# Side-chain swaps in a nanobody against L-malyl-CoA/beta-methylmalyl-CoA lyase

The target was L-malyl-CoA/beta-methylmalyl-CoA lyase (citE1) from *Haloarcula marismortui*.

Target sequence: MTRLCRTFQTAPAAIPNDNSAKFLVSGLTSKGFQAPDWLVPDIEDGTAPSMKDEAVDNIIEHIPDHADDFAGDILPRVEWAYDDANARERGIEQVTRLAEAVGEELDGFVFPKVGRLDDVRDAAGVIADAERDAGLPEGTLEMAIILETAPGRSDLREICQYATDSRLSGLVFGPVDYTAELGGRTLDGERPRWDGLLEALSNETSAADIVAIGGPFDQLFHERAGVTYYNAEGYADQVAYEATIGIDGSWSLHPKQTEQANRIHMPTVEEMERDLHKIESFNEAKREGTGAVVVDGQMVDEATYKNFANTVKTVRAIDETHPAQTEAYYDDDLLARARDVELIFG

Starting nanobody, numbered sequentially: QVQLVESGGGMVQPGGSLRLSCAASGFTFSSYEMSWVRRAPGKGPEWVSTISSSGGSTSYADSVKGRFTISRDNAKNTLYLQMNSLKPEDTALYYCARGWEVYYKGRLYYGMDVWGQGTQVTVSS

The two are predicted to dock like this:
């Protein structure tokens, strides 16, 4: 695993407040388990139409002050829509301005409401043009897209195959816009699960070795007598499901969701101990000339070994970016074993 | 272990003043927005005031605007509420709460995840 994204945290780049950059700066300065792997300054649906220019200005103003201290990646979400020329024109301007002003500090862009593969290629071309105009090396800026249109869903496989030799590094599910485009139901009271789409997303992104990210969880809170309580259980359930079907990361609307998703996407202590034990036992047997062994009643061979190795690779990727998180989550002995064990098959 | 401990409550006549304090421990206080919430006898909780993590932004319920001032000292991990011009309807158990904010569907919402035990304020003749 070479691209870490347990969390895709959108933060409005401007809000109607005396401190309009409040949530952008909060995201950029997040600490510990509240620090997202991907921070997404949101110009698009997270920012009011009248504030789009202020959102861009806030990103340009605040990114240089914080980017060196932010361990994760920063990918603004710009305006775009496969079927709206005005949204595309505004998105082109936003990418161009941001690449020129802060392109050296950004890691890429997120494009919402993409259509078929040709539209995805158009979005990638916008980034390429902006890199050239800003004097940035080709390929400096990555692309992620939000899969939330019927045409985009129809071309899912082709889009993922395109990613193999392109700047496209991740696909994100957008359930609200997707449901609306299908002529669908409101999310009021009953929610479509979209399990089949999420499974297809996991499959096709895995085949292309890019990240899959689940959609936002908008039942953020419970309200009682003017006091709002965080809905921790609802979010945890969605993130756990996403993890079990091989979705790499989860959408977060707030550092509190980021903390939950970061932790849930960590291999548990029990999973680490189990998988390390099988790896270590197999390595010892291999030194004695055996190609497969039984460990705790399970045959371990090259194919099953790779499953256990994925656990260690995941921990190592998190450890490289966020050693404070892994050191807080695992005891010293367990983490040392994960860092040191030889991965014969990978 | 996250803890919030309120103090400074008491009995006061209408028009009087009190200053509440909340001592925080077990978390990085300067990273969190903090709120005061009150519960009057026989009523549910009522949001009173919120202050940003740096102290640079404050907000108040309409019922207390101009009379109450929220503040914080991040070096001392302490939250304050200065209450002036107190009225009988301010009588309540006052809680310090660790909060979070979210901008969602065009609104700014405040949520709480940790509460103190409260300090009683009684305003009566």
């Amino acid at each position: 695993m070479t691209r870490l994204c347990r969390t895709f945290q959108t933060a409005p780049a401007a809000i109607p407040n005396d401190n309009s950059a409040k949530f952008l700066v909060s995201g950029l300065t997040s600490k510990g388990f509240q620090a997202p792997d991907w921070l997404v300054p949101d110009i698009e649906d997270g920012t009011a139409p009248s504030m789009k220019d202020e959102a861009v200005d806030n990103i340009i103003e605040h990114i240089p002050d914080h980017a060196d201290d932010f361990a994760g990646d920063i990918l603004p979400r710009v305006e775009w829509a496969y079927d709206d020329a005005n949204a595309r024109e505004r998105g082109i301007e936003q990418v161009t301005r941001l690449a020129e002003a802060v392109g050296e500090e950004l890691d890429g862009f997120v494009f919402p409401k993409v259509g078929r593969l040709d539209d995805v290629r158009d979005a990638a071309g916008v980034i390429a043009d902006a890199e050239r105009d800003a004097g940035l090396p080709e390929g400096t800026l990555e692309m992620a897209i939000i899969l939330e249109t019927a045409p985009g869903r129809s071309d899912l496989r082709e889009i993922c195959q395109y990613a193999t030799d392109s700047r496209l590094s991740g696909l994100v599910f957008g359930p609200v816009d997707y449901t609306a485009e299908l002529g669908g139901r409101t999310l009021d009271g009953e929610r479509p699960r979209w399990d089949g789409l999420l499974e297809a997303l996991s499959n096709e992104t895995s085949a292309a070795d890019i990240v899959a990210i689940g959609g936002p969880f908008d039942q953020l809170f419970h309200e009682r007598a003017g006091v709002t309580y965080y809905n921790a259980e609802g979010y945890a359930d969605q993130v756990a499901y996403e993890a079990t079907i091989g979705i790499d990361g989860s959408w977060s609307l707030h550092p509190k969701q980021t903390e939950q998703a970061n932790r849930i996407h960590m291999p548990t202590v029990e999973e680490m101990e189990r998988d390390l034990h099988k790896i270590e036992s197999f390595n010892e047997a291999k030194r004695e000339g055996t190609g497969a062994v039984v460990v705790d009643g399970q045959m371990v061979d090259e194919a099953t070994y790779k499953n256990f190795a994925n656990t260690v690779k995941t921990v190592r990727a998190i450890d490289e970016t966020h050693p404070a998180q892994t050191e807080a989550y695992y005891d010293d002995d367990l983490l040392a074993r994960a860092r040191d064990v030889e991965l014969i098959f990978g | 272990q996250v803890q919030l401990v309120e103090s400074g409550g008491g009995m006061v006549q209408p028009g009087g003043s009190l200053r509440l304090s909340c001592a925080a421990s077990g978390f990085t206080f300067s990273s969190y927005e903090m709120s005061w919430v009150r519960r009057a006898p026989g009523k549910g909780p009522e949001w009173v005031s919120t202050i940003s993590s740096s102290g640079g932004s404050t907000s108040y319920a309409d019922s207390v605007k101009g009379r109450f001032t929220i503040s914080r000292d991040n070096a001392k991990n302490t939250l304050y509420l200065q209450m002036n011009s107190l009225k009988p309807e301010d009588t309540a158990l006052y809680y310090c709460a660790r909060g979070w904010e979210v901008y969602y569907k065009g609104r700014l919402y405040y949520g709480m995840d940790v509460w103190g035990q409260g300090t009683q304020v009684t305003v009566s003749s």

Every structure and binding outcome here came from computation rather than experiment.

## Variant 1: tryptophan 100 to phenylalanine, lysine 105 to arginine, arginine 107 to threonine, tyrosine 109 to arginine

These CDR3 swaps greatly increased predicted affinity, and the variant replaced the starting nanobody as the reference, the best design so far. Phe100 kept tryptophan's packing against target Tyr230, His254 and Lys256 and added Phe221. Arg105 formed a salt bridge with target Asp45, where lysine had found no steady partner. Position 109 still rested on target Phe221, and 107 remained uninvolved. Either new contact may have helped, but neither was tested alone.

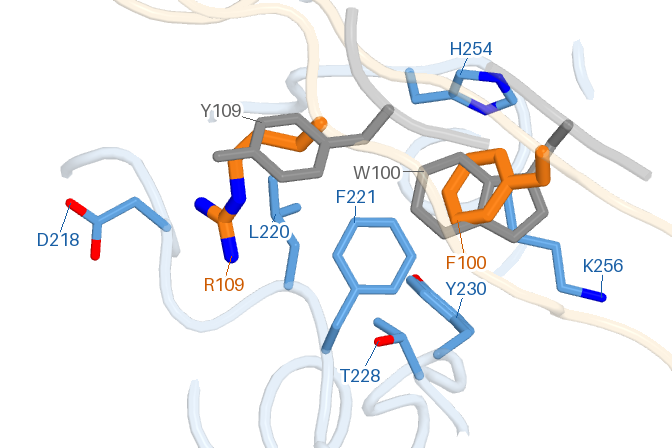
Tryptophan 100 to phenylalanine and tyrosine 109 to arginine, with old side chains gray, new ones orange, and target residues, including Phe221 and Tyr230, blue. Throughout, dashed lines are the polar contacts of just the one model drawn; the text follows the consensus of the predictions, so the two can differ.

## Variant 2: glutamate 101 to threonine, leucine 108 to tyrosine, glycine 111 to alanine

Predicted affinity decreased, and the swaps were dropped. Tyr108 reached target Ile15 and Pro16, and Ala111 settled against target Phe221, Thr228 and Tyr230. However, Thr101 gave up a salt bridge to target Lys22, which paired with binder Glu33 instead. The Phe221 and Asp45 contacts gained in variant 1 also disappeared, perhaps outweighing the added packing.

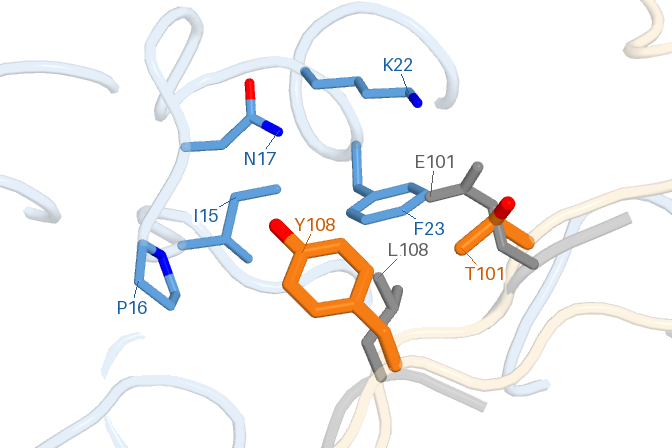
Glutamate 101 to threonine and leucine 108 to tyrosine, near target Pro16, Lys22 and Phe23.

## Variant 3: tyrosine 104 to lysine, arginine 105 to tyrosine

This pair decreased predicted affinity and was not kept. Both new residues engaged target Asp218, Lys104 through a salt bridge and Tyr105 through a hydrogen bond. These gains apparently did not repay the loss of Tyr104's packing on target Leu253 and Arg105's bridge to target Asp45.

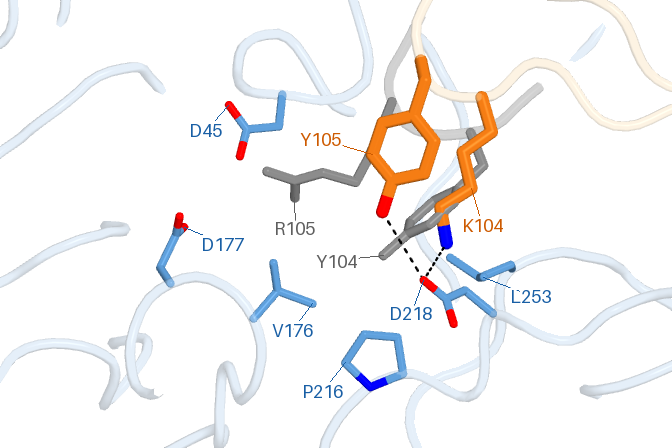
Tyrosine 104 to lysine and arginine 105 to tyrosine, near target Asp45, Asp218 and Leu253.

## Variant 4: methionine 112 to isoleucine, aspartate 113 to glutamate

Predicted affinity fell, so the reference stood. The longer Glu113 formed a salt bridge with target Lys256, and Ile112 preserved the backbone hydrogen bonds to target Thr228 and Tyr230. Yet binder residues 112 and 115 stopped packing on target Val227, and binder Arg105 lost its salt bridge. Even conservative swaps could thus disturb contacts elsewhere.

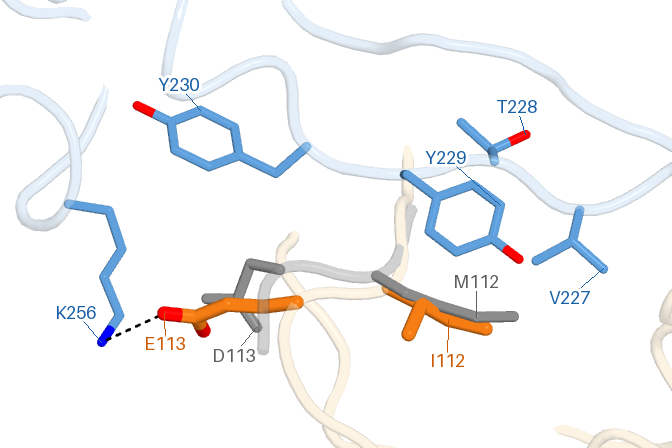
Methionine 112 to isoleucine and aspartate 113 to glutamate, near target Val227 and Lys256.

## Variant 5: leucine 108 to isoleucine

This swap left predicted affinity about the same and was not adopted. Isoleucine lost leucine's contact with target Phe23, while binder framework residues Val37 and Trp47 gained packing on target Val227. These and other shifts may have cancelled out.

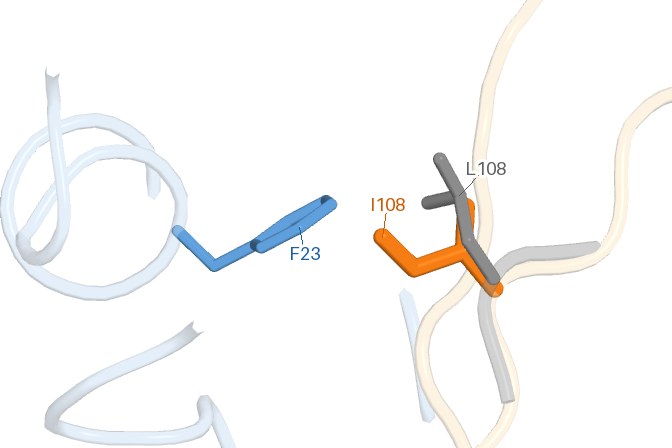
Leucine 108 to isoleucine, beside target Phe23.

## Variant 6: serine 53 to tyrosine, glutamate 101 to threonine

A slight increase in predicted affinity made this variant the reference. In CDR2, Tyr53 grazed target Lys22, where serine had made no steady contact. Thr101 only brushed target Phe23 and His254, giving up glutamate's salt bridge to Lys22 and backbone hydrogen bond to His254. The contacts did not explain the gain.

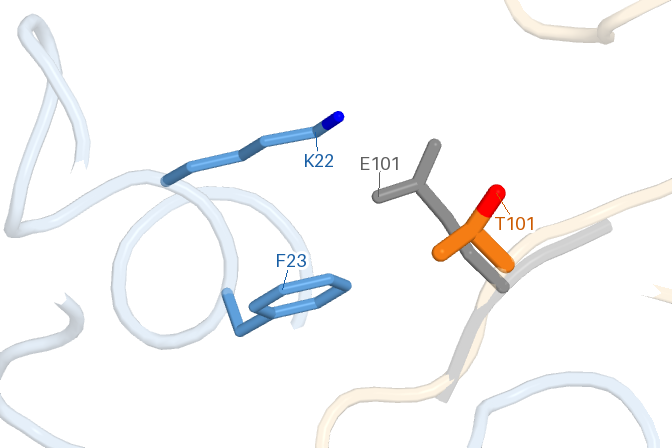
Glutamate 101 to threonine, beside target Lys22 and Phe23.

## Variant 7: tyrosine 53 to tryptophan, arginine 105 to phenylalanine, arginine 109 to methionine, aspartate 113 to tryptophan

Predicted affinity decreased sharply, and the variant was discarded. It could not be placed reliably on the target, so its contacts were unknown. In the reference, Arg105 lay against target Val176, Arg109 lay against target Phe221, and Asp113 formed a salt bridge with target Lys256. Replacing all these charged residues with hydrophobic ones may have upset the loop's fit.

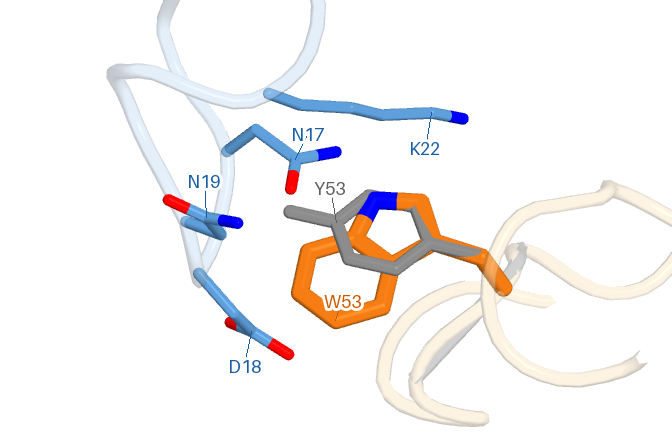
Tyrosine 53 to tryptophan near target Asn19 and Lys22, with the old binder laid onto the new pose.

## Variant 8: phenylalanine 100 to glutamine, threonine 101 to serine, tyrosine 110 to leucine, methionine 112 to tryptophan

These swaps brought a large decrease in predicted affinity and were abandoned. The modelled arrangement was again too uncertain to interpret. Glutamine removed the ring that had nestled among target Phe221, Tyr230 and His254, and bulky Trp112 might have disrupted the backbone pairing with target Thr228 and Tyr230. No single swap could be blamed.

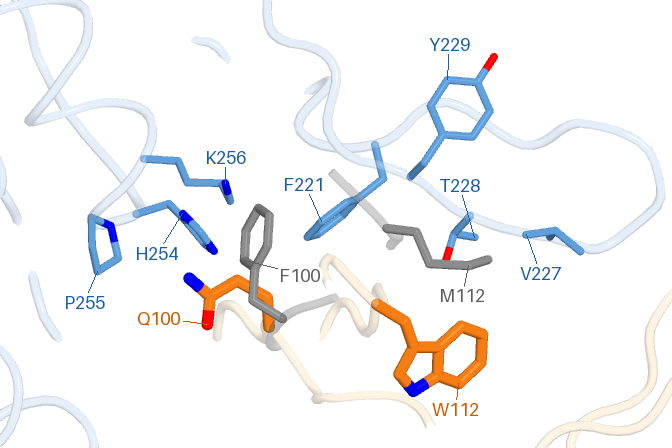
Phenylalanine 100 to glutamine and methionine 112 to tryptophan, near target Phe221, Thr228 and His254.

## Variant 9: tyrosine 53 to serine, tyrosine 104 to tryptophan

Predicted affinity held level, and the reference stayed. Trp104 kept tyrosine's packing on target Asp218 and Leu253, reached Pro216 and hydrogen-bonded to Asp218. Ser53 gave up the faint contact with target Lys22. The swaps could have been individually neutral or could have offset each other.

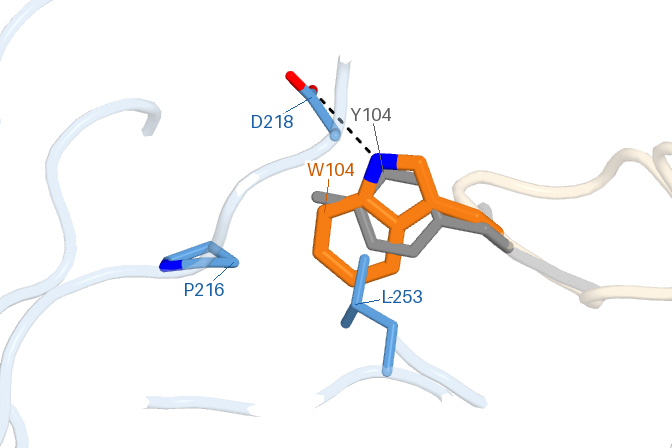
Tyrosine 104 to tryptophan, beside target Pro216, Asp218 and Leu253.

## Variant 10: serine 31 to glutamine, threonine 50 to tyrosine, tyrosine 53 to glutamate, leucine 108 to tyrosine, methionine 112 to leucine

Together these swaps increased predicted affinity, and all entered the reference. Positions with little or no previous contact found partners: Gln31 hydrogen-bonded to target Thr29, and Glu53 paired its negative charge with target Lys22. Tyr108 laid its ring against target Ile15 and Pro16 and hydrogen-bonded to the proline's backbone.

Position 50 still had no steady partner, while Leu112 kept the backbone pairing but lost packing on target Val227. The new contacts plausibly drove the gain, though their shares could not be separated. Thr101 and Tyr108, both dropped with variant 2, were now in the reference, showing why a group's result should not be assigned to each member.

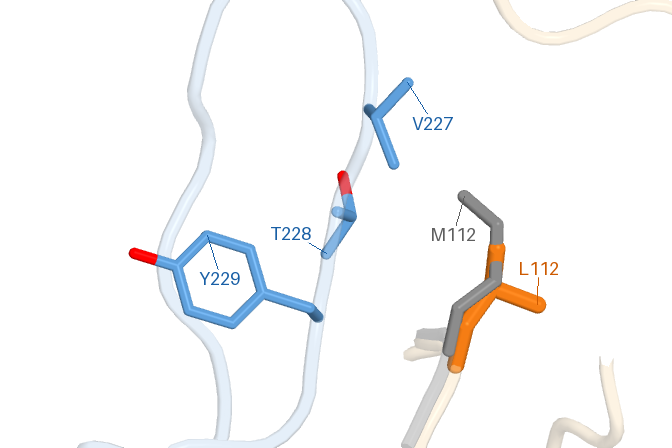
Methionine 112 to leucine, beside target Val227, Thr228 and Tyr229.

## Variant 11: tyrosine 104 to tryptophan

On its own, this swap left predicted affinity essentially unchanged and was set aside. The larger ring again added packing on target Pro216 and a hydrogen bond to target Asp218, while binder Tyr32 lost its hydrogen bond to target Gln34. Tyrosine apparently already supplied what this site rewarded.

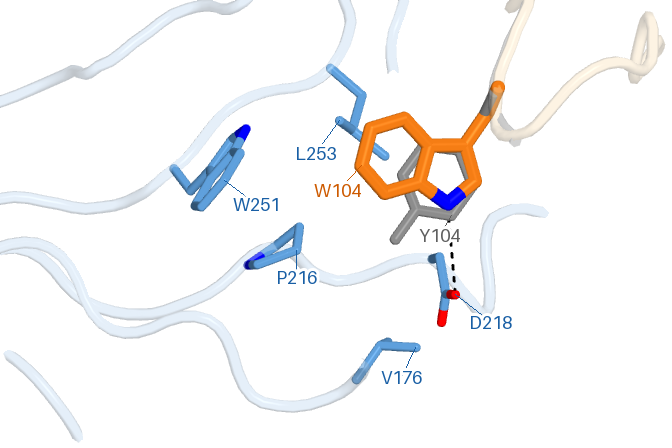
Tyrosine 104 to tryptophan, among target Pro216, Asp218, Trp251 and Leu253.

## Variant 12: glutamine 31 to arginine

Predicted affinity barely moved, so Gln31 stayed. Arginine hydrogen-bonded to target Thr29 as glutamine had, and also packed against it and bonded to its backbone. The cost of ordering a long, flexible side chain, or binder Tyr108's lost packing on target Ile15, may have absorbed any benefit.

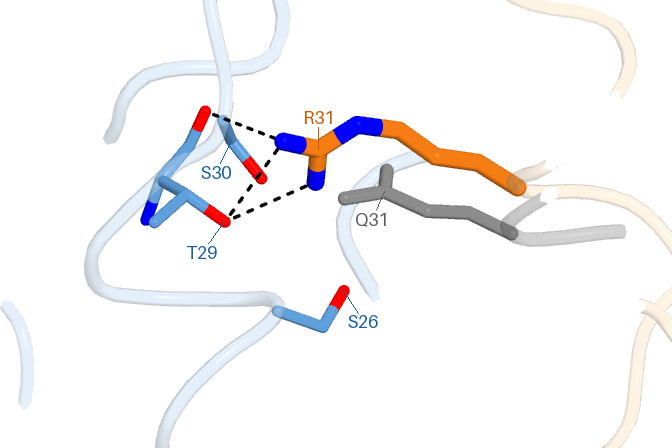
Glutamine 31 to arginine, near target Ser26, Thr29 and Ser30.

## Variant 13: tyrosine 32 to tryptophan

Predicted affinity increased, and this CDR1 swap joined the reference. Tyrosine had hydrogen-bonded to target Gln34, whereas tryptophan packed against target His254 and Lys256, which binder Phe100 also contacted. Because the swap came alone, the gain could be assigned to it. The broad indole ring probably contributed more by covering this patch than the hydrogen bond had.

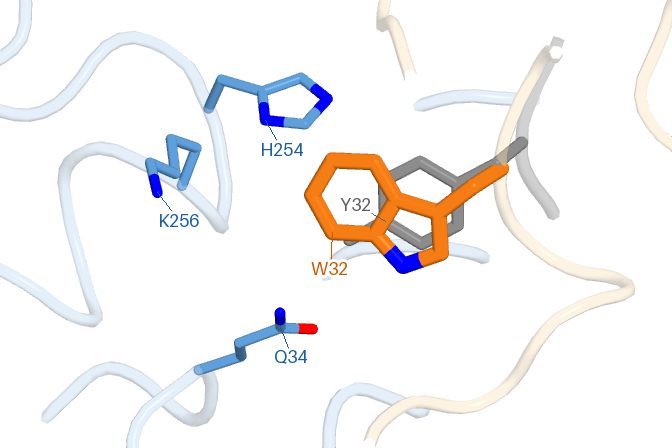
Tyrosine 32 to tryptophan, near target Gln34, His254 and Lys256.

## Variant 14: arginine 39 to glutamine, proline 88 to serine, leucine 112 to methionine

There was no clear change in predicted affinity, and none of these swaps was kept. Framework positions 39 and 88 had no steady target contact before or after. Met112 retained the backbone pairing and, along with binder Trp115, packed on target Val227 without evident benefit.

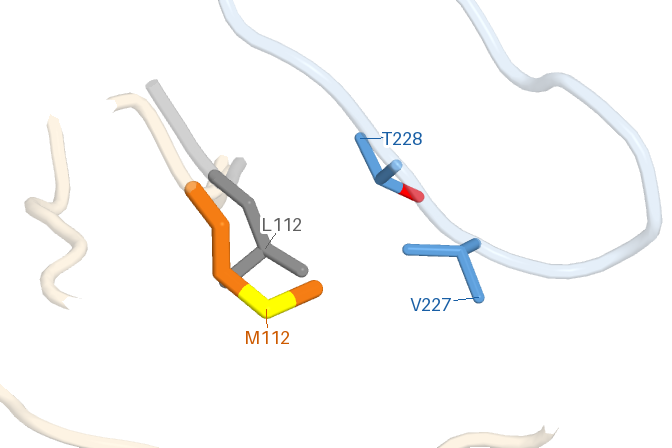
Leucine 112 to methionine, beside target Val227 and Thr228.

## Variant 15: leucine 112 to methionine

Tested alone, methionine gave about the same predicted affinity, so Leu112 remained. Both residues made backbone hydrogen bonds with target Thr228 and Tyr230, suggesting that the main chain mattered more here than the choice between these similarly sized side chains.

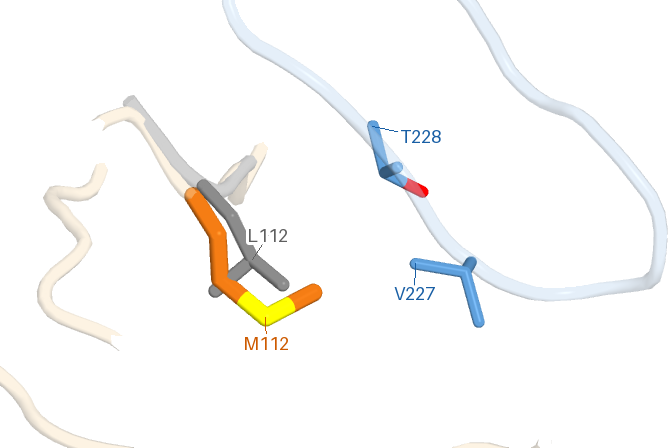
Leucine 112 to methionine, with target Val227 and Thr228.

## The resulting design

Variant 13 was the best overall, with a confidently modelled interface and far higher predicted affinity than the start. It accumulated the swaps of variants 1, 6, 10 and 13, with glutamate superseding tyrosine at position 53.

Final sequence: QVQLVESGGGMVQPGGSLRLSCAASGFTFSQWEMSWVRRAPGKGPEWVSYISESGGSTSYADSVKGRFTISRDNAKNTLYLQMNSLKPEDTALYYCARGFTVYYRGTYRYGLDVWGQGTQVTVSS

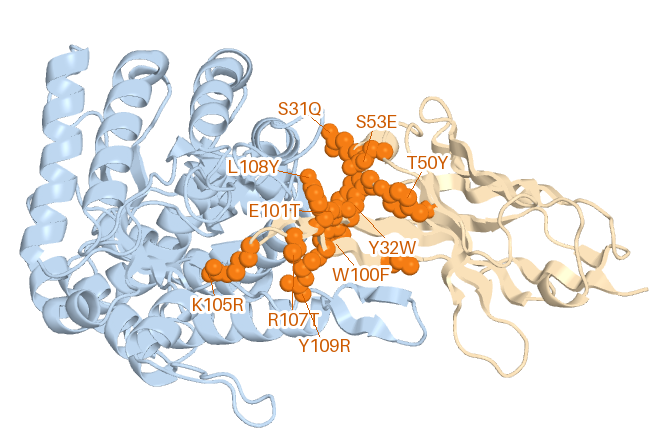
The whole final complex, with the target pale blue, the binder pale orange and side chains that differ from the start as orange spheres.

## What the predictions favored

The predictions favored aromatic side chains across the interface. Binder Trp32 and Phe100 shared target His254 and Lys256, with Phe100 also reaching Phe221 and Tyr230. Binder Tyr103 and Tyr108 covered target Ile15 and Pro16, while binder Tyr104 lay on target Asp218 and Leu253. Among the retained swaps, only Trp32 had its benefit isolated.

Around these rings, the preferred design placed acidic residues at 53 and 113, opposite target Lys22 and Lys256. Its small hydrophobic Val102 and long Arg109 packed on target Leu220, and the arginine also hydrogen-bonded to the backbone of target Asp218. Leucine or methionine at 112 supported backbone pairing with target Thr228 and Tyr230.

The predictions disfavored combinations that replaced the rings at binder positions 100 or 104 with flexible polar side chains, put tryptophan at 112, or made 105, 109 and 113 hydrophobic together. The sets containing Ala111, or Ile112 with Glu113, also lowered predicted affinity, although all these warnings came from grouped swaps. Larger side chains at 31 and 104, arginine and tryptophan respectively, added contacts without increasing predicted affinity.